# Mutating a minibinder against a MoaD/ThiS family protein

A phenylalanine sat in a loop near the end of our target, and side chains from two helices of the starting minibinder gathered around it. The target was a MoaD/ThiS family protein from an unclassified Phenylobacterium, and the binder was 83 residues long.

Target sequence: MTSDSVDLAEPPRARAGAIARVLFFGRLADLFGRSMSVIIPAEGCAVSDLRIRIAATVEGGAEALGQPGVRVAVDQLMACGDPWVSPGQDVAFLPAFSGG

Starting binder: PPPSPSFSPEELERLIRLVRRSMGEWFDEEGISVKDLSPRFLLNLIADFLQEQGQSWPAIRRRLRENGLSEEIVEYLRRRLAQ

Predicted complex (target, then binder):
């Protein structure tokens, strides 16, 4: 029997289904919708890489996600810096607390 | 990662009330329903909000305890914010 899952080094989409669920709140949801599923590497990626993938889906996406005060949470923990995101985790982007 | 704290139904109700009192304008302005967020998310959100408002950890701790959140929940936040 040769059903070893490590035989293939090609894109994991067909085999692993590595997905991060991304949630958008407030004015960010107006641009991106309330949620999306984003294909990510099987080992995960940094939130900065995830931003790039998300930004490519909508004109102006990079500017919106990069605004000062936009916050990110990974599995409901507000994060500082550039946290790691693993497949199956939820990532939430929230608008700044201060009003415009 | 540390385990999520448990919330009694009464603690959850008090947390939601605190969040609405403290951040209600932001929820209204952004069109976000508090009910769409889990208790763990709300706890971390209010802590971050209060820190951004300039409150020290002792002040945040006091507010959480005064609003009926258990010492277990407060200790969870202390550990998270110390990182």
């Amino acid at each position: 029997m040769t059903s070893d899952s490590v035989d293939l080094a090609e894109p994991p989409r067909a085999r692993a289904g590595a997905i991060a669920r991304v949630l958008f709140f407030g004015r960010l949801a107006d641009l991106f919708g309330r949620s999306m599923s984003v294909i990510i590497p099987a080992e995960g990626c940094a939130v900065s890489d995830l931003r790039i993938r998300i930004a490519a889906t909508v004109e102006g996406g990079a500017e919106a996600l990069g605004q000062p005060g936009v916050r990110v949470a990974v599995d409901q923990l507000m994060a500082c810096g550039d946290p790691w995101v693993s497949p199956g985790q939820d990532v939430a982007f929230l608008p700044a607390f201060s009003g415009g | 990662p540390p385990p999520s704290p448990s919330f009694s139904p009464e603690e959850l109700e008090r947390l939601i009330r605190l969040v609405r009192r403290s951040m209600g304008e932001w929820f209204d302005e952004e069109g976000i329903s508090v009910k769409d967020l889990s208790p763990r998310f709300l706890l971390n959100l209010i802590a971050d909000f209060l820190q951004e408002q300039g409150q020290s950890w002792p002040a945040i701790r006091r507010r959480l305890r005064e609003n009926g959140l258990s010492e277990e929940i407060v200790e969870y936040l202390r550990r998270r914010l110390a990182q």

Every structure and every change in binding you will see was computed, and none was measured. That phenylalanine was the target's Phe97, and the binder surrounded it with Met23, Trp26, Leu45, Asp48, Phe49 and Glu52. A script chose mutations in the binder, and each candidate was compared with the current lead, at first the starting design.

## E30Y and D36N

We began with two binder acids. Glu30 formed a salt bridge and a backbone hydrogen bond with target Arg27 and rested on Pro95, while Asp36 paired with target Arg34. Predicted affinity decreased sharply, and the binder could not be placed reliably. Losing both charge pairs was a plausible cause, though their shares could not be separated.

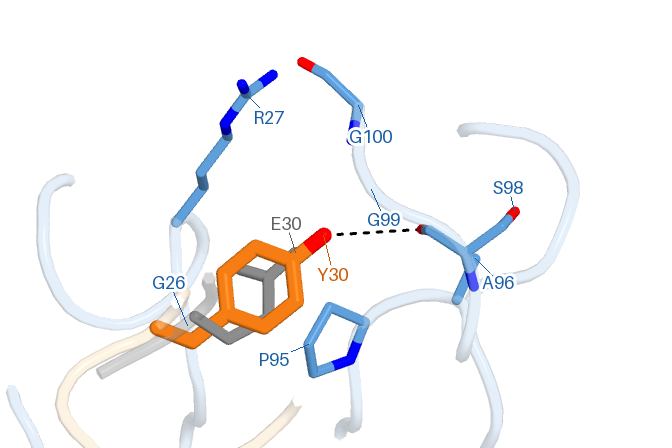
E30Y near target Arg27 and Pro95, with the old side chain gray, the new one orange and target residues blue. These views use one predicted model apiece and draw its polar contacts as dashes; some don't hold up in repeat predictions, and the text doesn't count them.

## E30Y and Y76M

Here the same replacement of Arg27's partner came with a mutation at binder Tyr76, which only grazed target Leu77. Again predicted affinity decreased steeply, with no dependable pose. Suspicion fell on the shared Tyr30, which could not supply a negative charge, although it was never tested alone.

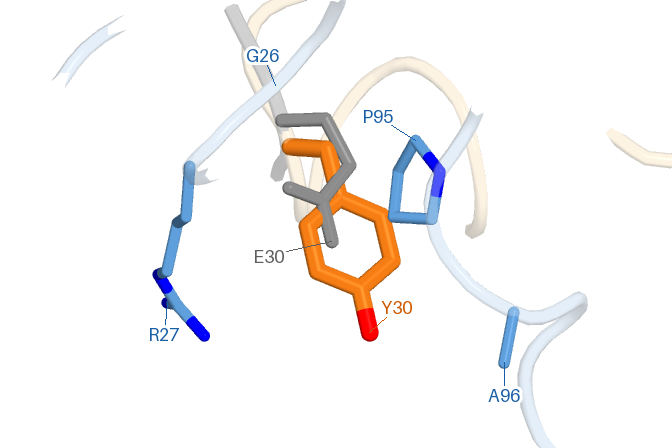
E30Y beside target Gly26, Arg27, Pro95 and Ala96.

## R40T

Binder Arg40 hydrogen-bonded to the backbone of target Asp75 and lay against Gln76 and Leu77. Predicted affinity was essentially unchanged, so the lead stayed. Threonine made no lasting contact, while binder Pro1 reached Leu77. Apparently the arginine's contacts were dispensable.

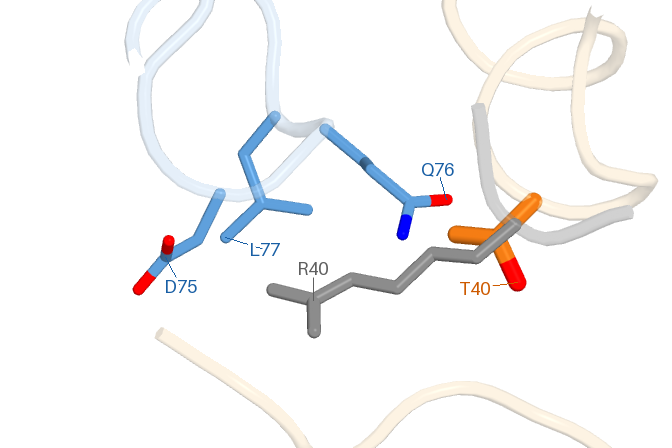
R40T beside target Asp75, Gln76 and Leu77.

## F41W

Binder Phe41 nestled among target Ala73, Gln76, Met78, Ala92 and Leu94. With tryptophan there, predicted affinity decreased. The larger ring kept those partners and added Phe25, but binder Trp26 lost target Leu94, and binder Leu45 lost Met78. The extra bulk may have disturbed its neighbors' packing.

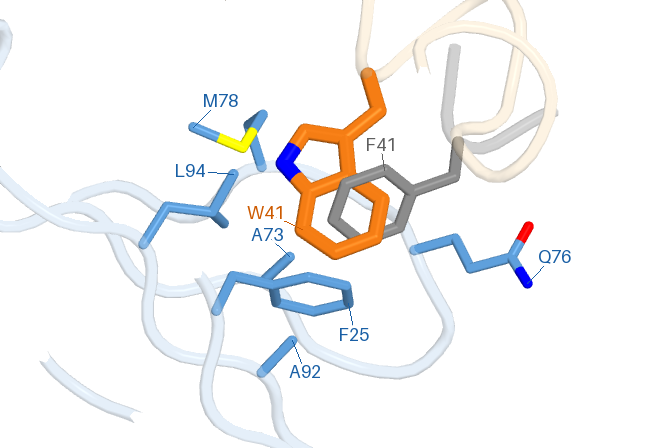
F41W among target Phe25, Ala73, Gln76, Met78, Ala92 and Leu94.

## L37Y and R80Q

Binder Leu37 leaned on target Phe25, and binder Arg80 brushed Leu77 and Met78. The result was a large decrease in predicted affinity. No trustworthy pose emerged, so contacts could not tell us which mutation was responsible.

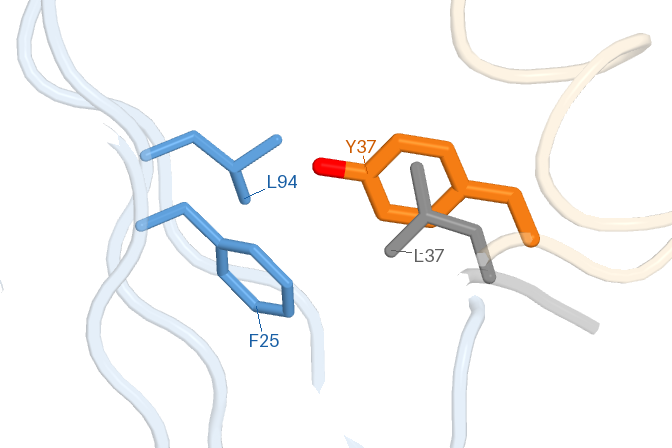
L37Y near target Phe25 and Leu94.

## Y76R

Next, binder Tyr76, with its glancing contact to target Leu77, was mutated alone. Predicted affinity held about level, and the lead was retained. The arginine found no stable partner, suggesting that this position contributed little.

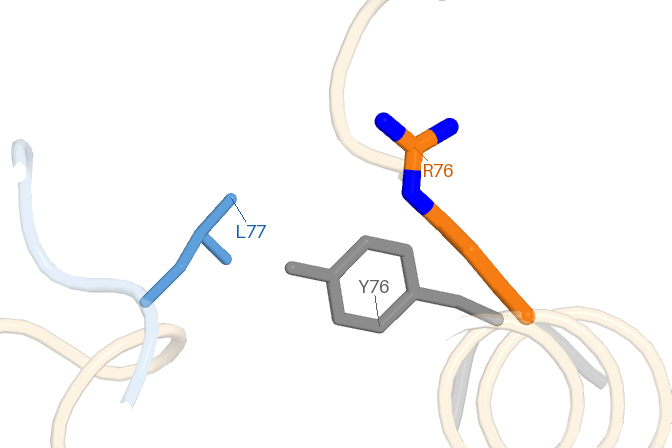
Y76R near target Leu77.

## W26T and L37H

Binder Trp26 covered target Leu94, Pro95 and Phe97 and hydrogen-bonded to the Ala96 backbone; Leu37 touched target Phe25. Predicted affinity decreased heavily, and the binder's placement became uncertain. Threonine could hardly replace a broad indole ring, but the more polar histidine may also have hurt.

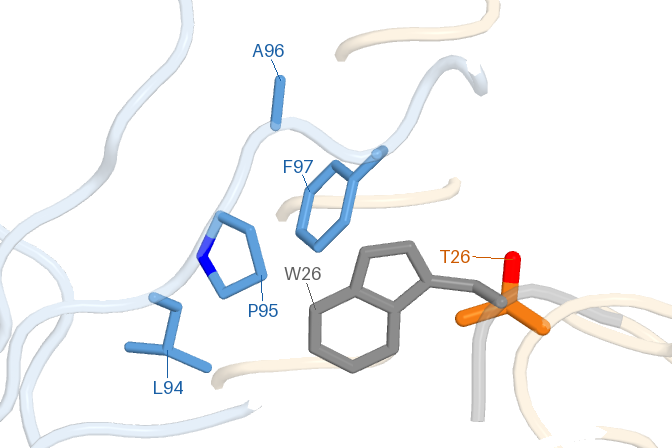
W26T, with the variant laid onto the earlier pose, beside target Leu94, Pro95, Ala96 and Phe97.

## E29T and D48M

Binder Glu29 had no persistent partner, while Asp48 lay against target Met78 and Phe97. This pair decreased predicted affinity. Thr29 stayed clear of the target, and Met48 kept the old contacts and added Arg71, but binder Leu45 lost Met78. Perhaps the longer side chain crowded this patch.

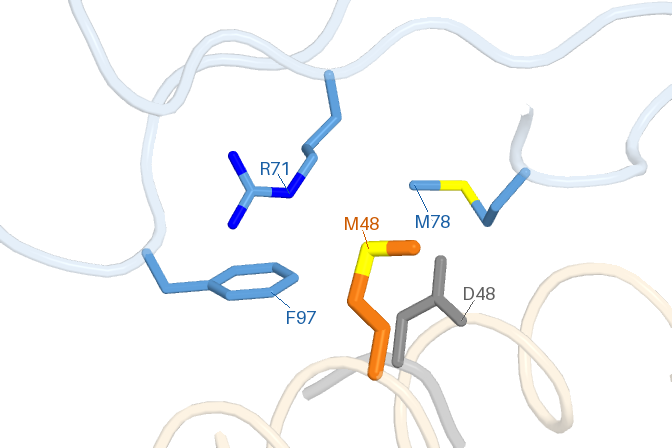
D48M beside target Arg71, Met78 and Phe97.

## V19A and L37F

Binder Val19 lay outside the interface, and Leu37 rested on target Phe25. Predicted affinity increased, and this candidate became the current lead. Ala19 made no contact, whereas Phe37 reached both Phe25 and Leu94, and binder Ile32 gained target Pro95.

A plain aromatic ring probably suited this hydrophobic surface. The more polar tyrosine and histidine may have suited it less, but every mutation here came with another.

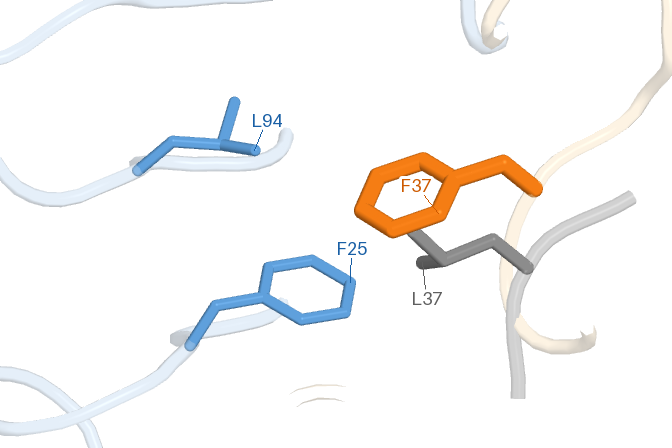
L37F beside target Phe25 and Leu94.

## E30V and L45V

In the new lead, binder Glu30 still paired with target Arg27, and Leu45 spanned Met78 and Phe97. With valine at both positions, predicted affinity decreased. Val30 kept only Pro95, and Val45 only Phe97. Either the lost bonds to Arg27 or the shorter hydrophobic reach could have been responsible.

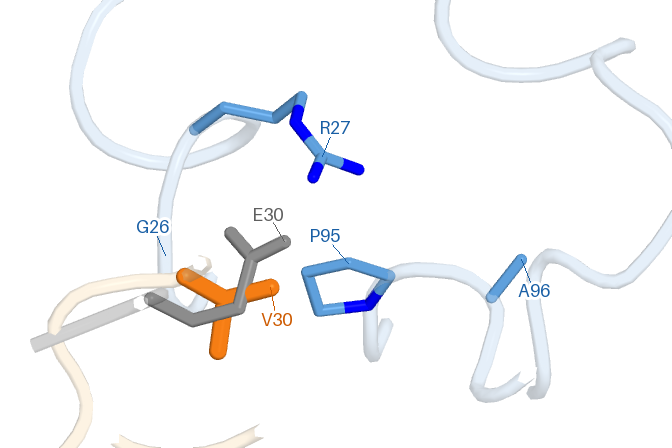
E30V beside target Gly26, Arg27, Pro95 and Ala96.

## D48A and E52D

Binder Asp48 and Glu52 both formed salt bridges with target Arg71 in this lead, and Glu52 also touched Phe97. Shortening both brought an increase in predicted affinity, and the pair was carried forward. Ala48 settled against Met78 and Phe97, while Asp52 kept the salt bridge and the Phe97 contact. One acid may have sufficed for Arg71, leaving a small nonpolar residue to face the hydrophobic patch.

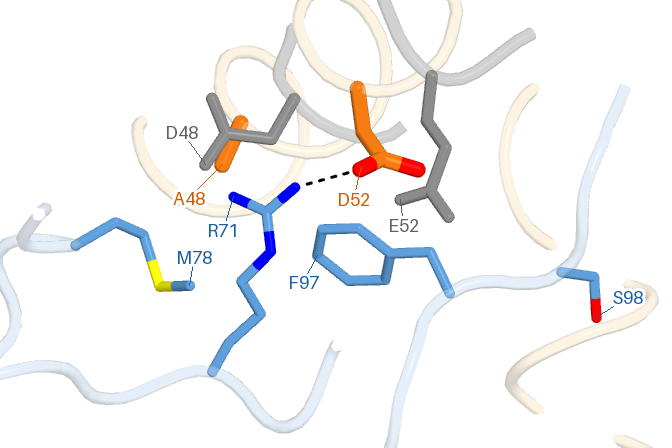
D48A and E52D near target Arg71, Met78, Phe97 and Ser98.

## E29G and F41Y

By now binder Glu29 hydrogen-bonded to target Ser98, and Phe41 contacted Ala73, Gln76 and Ala92. Predicted affinity decreased for this candidate. Gly29 lost the hydrogen bond, and Tyr41 lost Ala92. As with tryptophan, the pocket may have resisted anything larger than phenylalanine, though glycine could also have loosened the first helix.

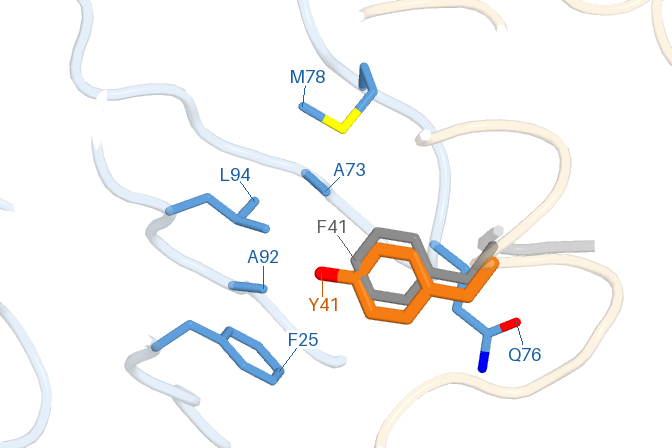
F41Y among target Phe25, Ala73, Gln76, Met78, Ala92 and Leu94.

## R80V

Binder Arg80 now touched target Leu77 and hydrogen-bonded to the Met78 backbone. Valine increased predicted affinity, giving us a new current lead. It kept only the Leu77 contact, so the contacts alone did not explain the gain. A compact nonpolar group may have been a better neighbor for leucine than a long, polar one.

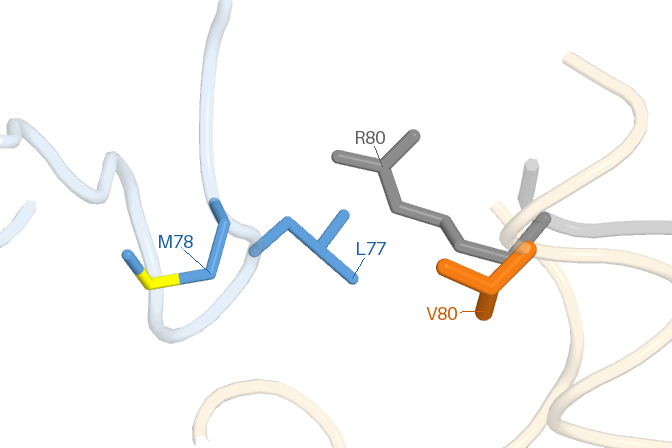
R80V beside target Leu77 and Met78.

## D36T and L45R

Binder Asp36 held its salt bridge to target Arg34, and Leu45 lay across Met78 and Phe97. A large decrease in predicted affinity followed. Thr36 touched Phe25 instead of Arg34, and both Arg45 and binder Ala48 lost Phe97. Breaking one charge pair while putting a charge into a hydrophobic patch was probably costly.

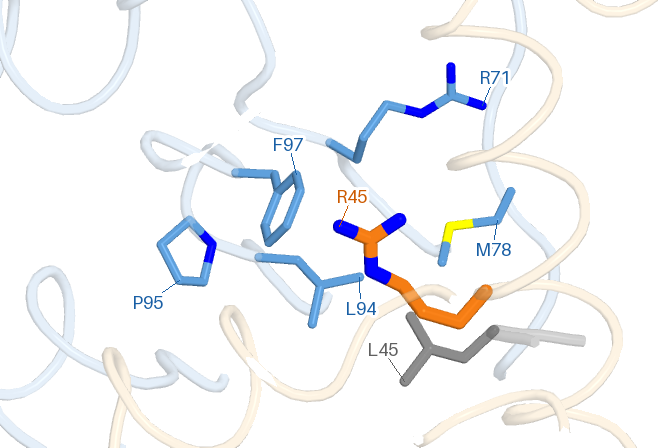
L45R near target Arg71, Met78, Leu94, Pro95 and Phe97.

## D36S and A48L

Binder Asp36, the partner of target Arg34, was replaced along with Ala48, which faced Met78 and Phe97. Predicted affinity decreased markedly. Ser36 merely skimmed Phe25; Leu48 added Arg71, but binder Asn44 lost its hydrogen bond to the target's Gln76 backbone. The missing salt bridge, crowding like that suspected for Met48, or both could account for this.

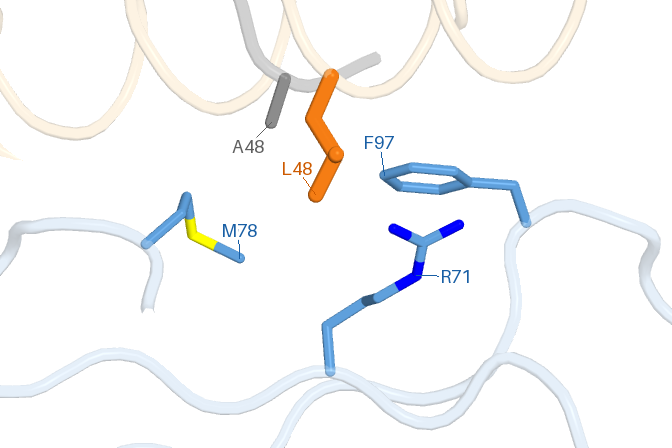
A48L beside target Arg71, Met78 and Phe97.

## S38D and D52W

Binder Ser38 hydrogen-bonded to target Gln76, while Asp52 paired with Arg71 and touched Phe97. Here predicted affinity decreased greatly, and the binder shifted. Asp38 touched Gln76 without the hydrogen bond, Trp52 ended up against target Gly26, and binder Met23 left Phe97. Losing those polar anchors may have let the binder slip.

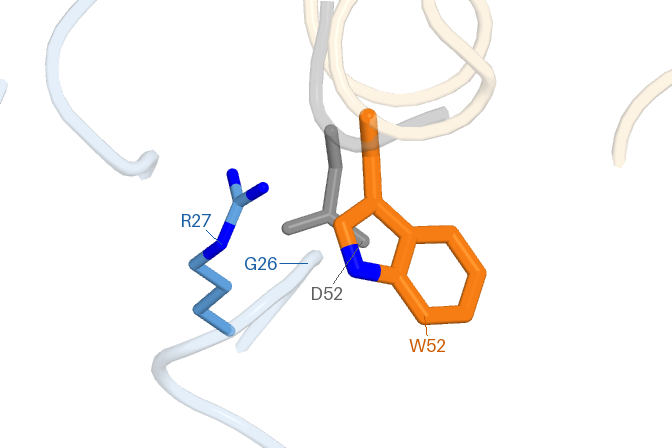
D52W near target Gly26 and Arg27, with the old binder laid onto the new pose.

## F49T and D52Y

Binder Phe49 and Asp52 both bordered target Phe97, with Asp52 also bound to Arg71. The decrease in predicted affinity was large, and the binder adopted another pose. Thr49 had no steady partner, while Tyr52 met target Gly26 and Arg27 and hydrogen-bonded to target Asp30. Those new contacts apparently could not replace the grip on Phe97 and Arg71.

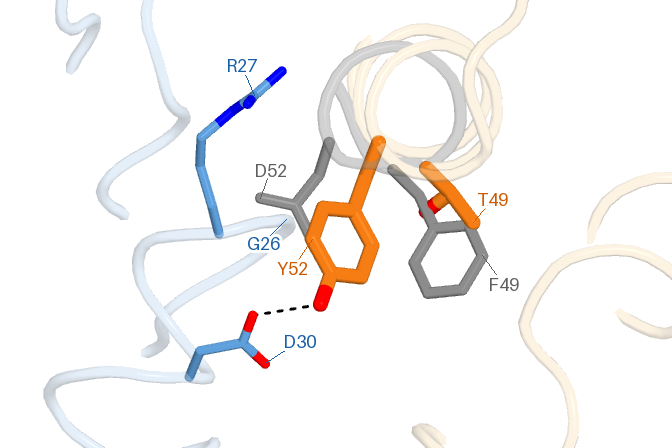
D52Y and F49T, with target Gly26, Arg27 and Asp30 drawn and the old binder laid onto the new pose.

## N44L and Q53N

Binder Asn44 hydrogen-bonded to the backbone of target Gln76, whereas Gln53 had no regular contact. Predicted affinity decreased substantially, and the binder docked differently. Leu44 lay against Met78, and Asn53 stayed free. Leucine's side chain cannot form hydrogen bonds, which made it the likelier cause.

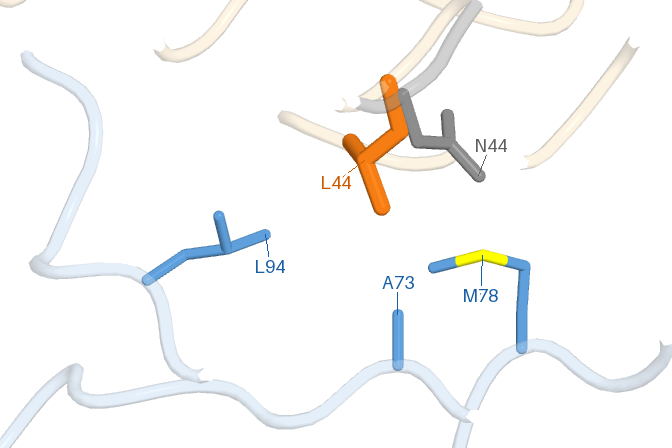
N44L near target Ala73, Met78 and Leu94, with the old binder laid onto the new pose.

## What this target wanted

The best design overall carried V19A, L37F, D48A, E52D and R80V. Its predicted affinity was far higher than that of the start, and its interface was modelled with confidence.

Final binder: PPPSPSFSPEELERLIRLARRSMGEWFDEEGISVKDFSPRFLLNLIAAFLQDQGQSWPAIRRRLRENGLSEEIVEYLRRVLAQ

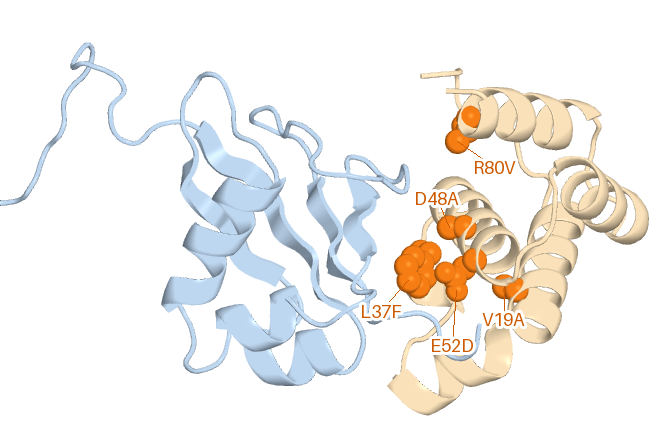
The final complex, with the target pale blue, the binder pale orange and the mutated side chains as orange spheres.

Most mutations came in pairs, so take the individual assignments as inferences. The predictions favored a hydrophobic center, with binder Met23, Trp26, Leu45, Phe49 and a small Ala48 around target Phe97. They also favored phenylalanine at binder position 37 against target Phe25 and Leu94, phenylalanine at 41 against Ala73 and Ala92, and valine at 80 beside Leu77.

Around that center, they favored an acid for each target arginine: binder Glu30 for Arg27, Asp36 for Arg34 and Asp52 for Arg71. Binder Ser38 and Asn44 supplied hydrogen bonds to target Gln76, while binder positions 40 and 76 tolerated the replacements tried alone.

The predictions argued against removing those acids or hydrogen bonds, shrinking Trp26 or Phe49, shortening or charging Leu45, and adding bulk at 41 or 48. A side chain that touched more of the target did not necessarily raise predicted affinity.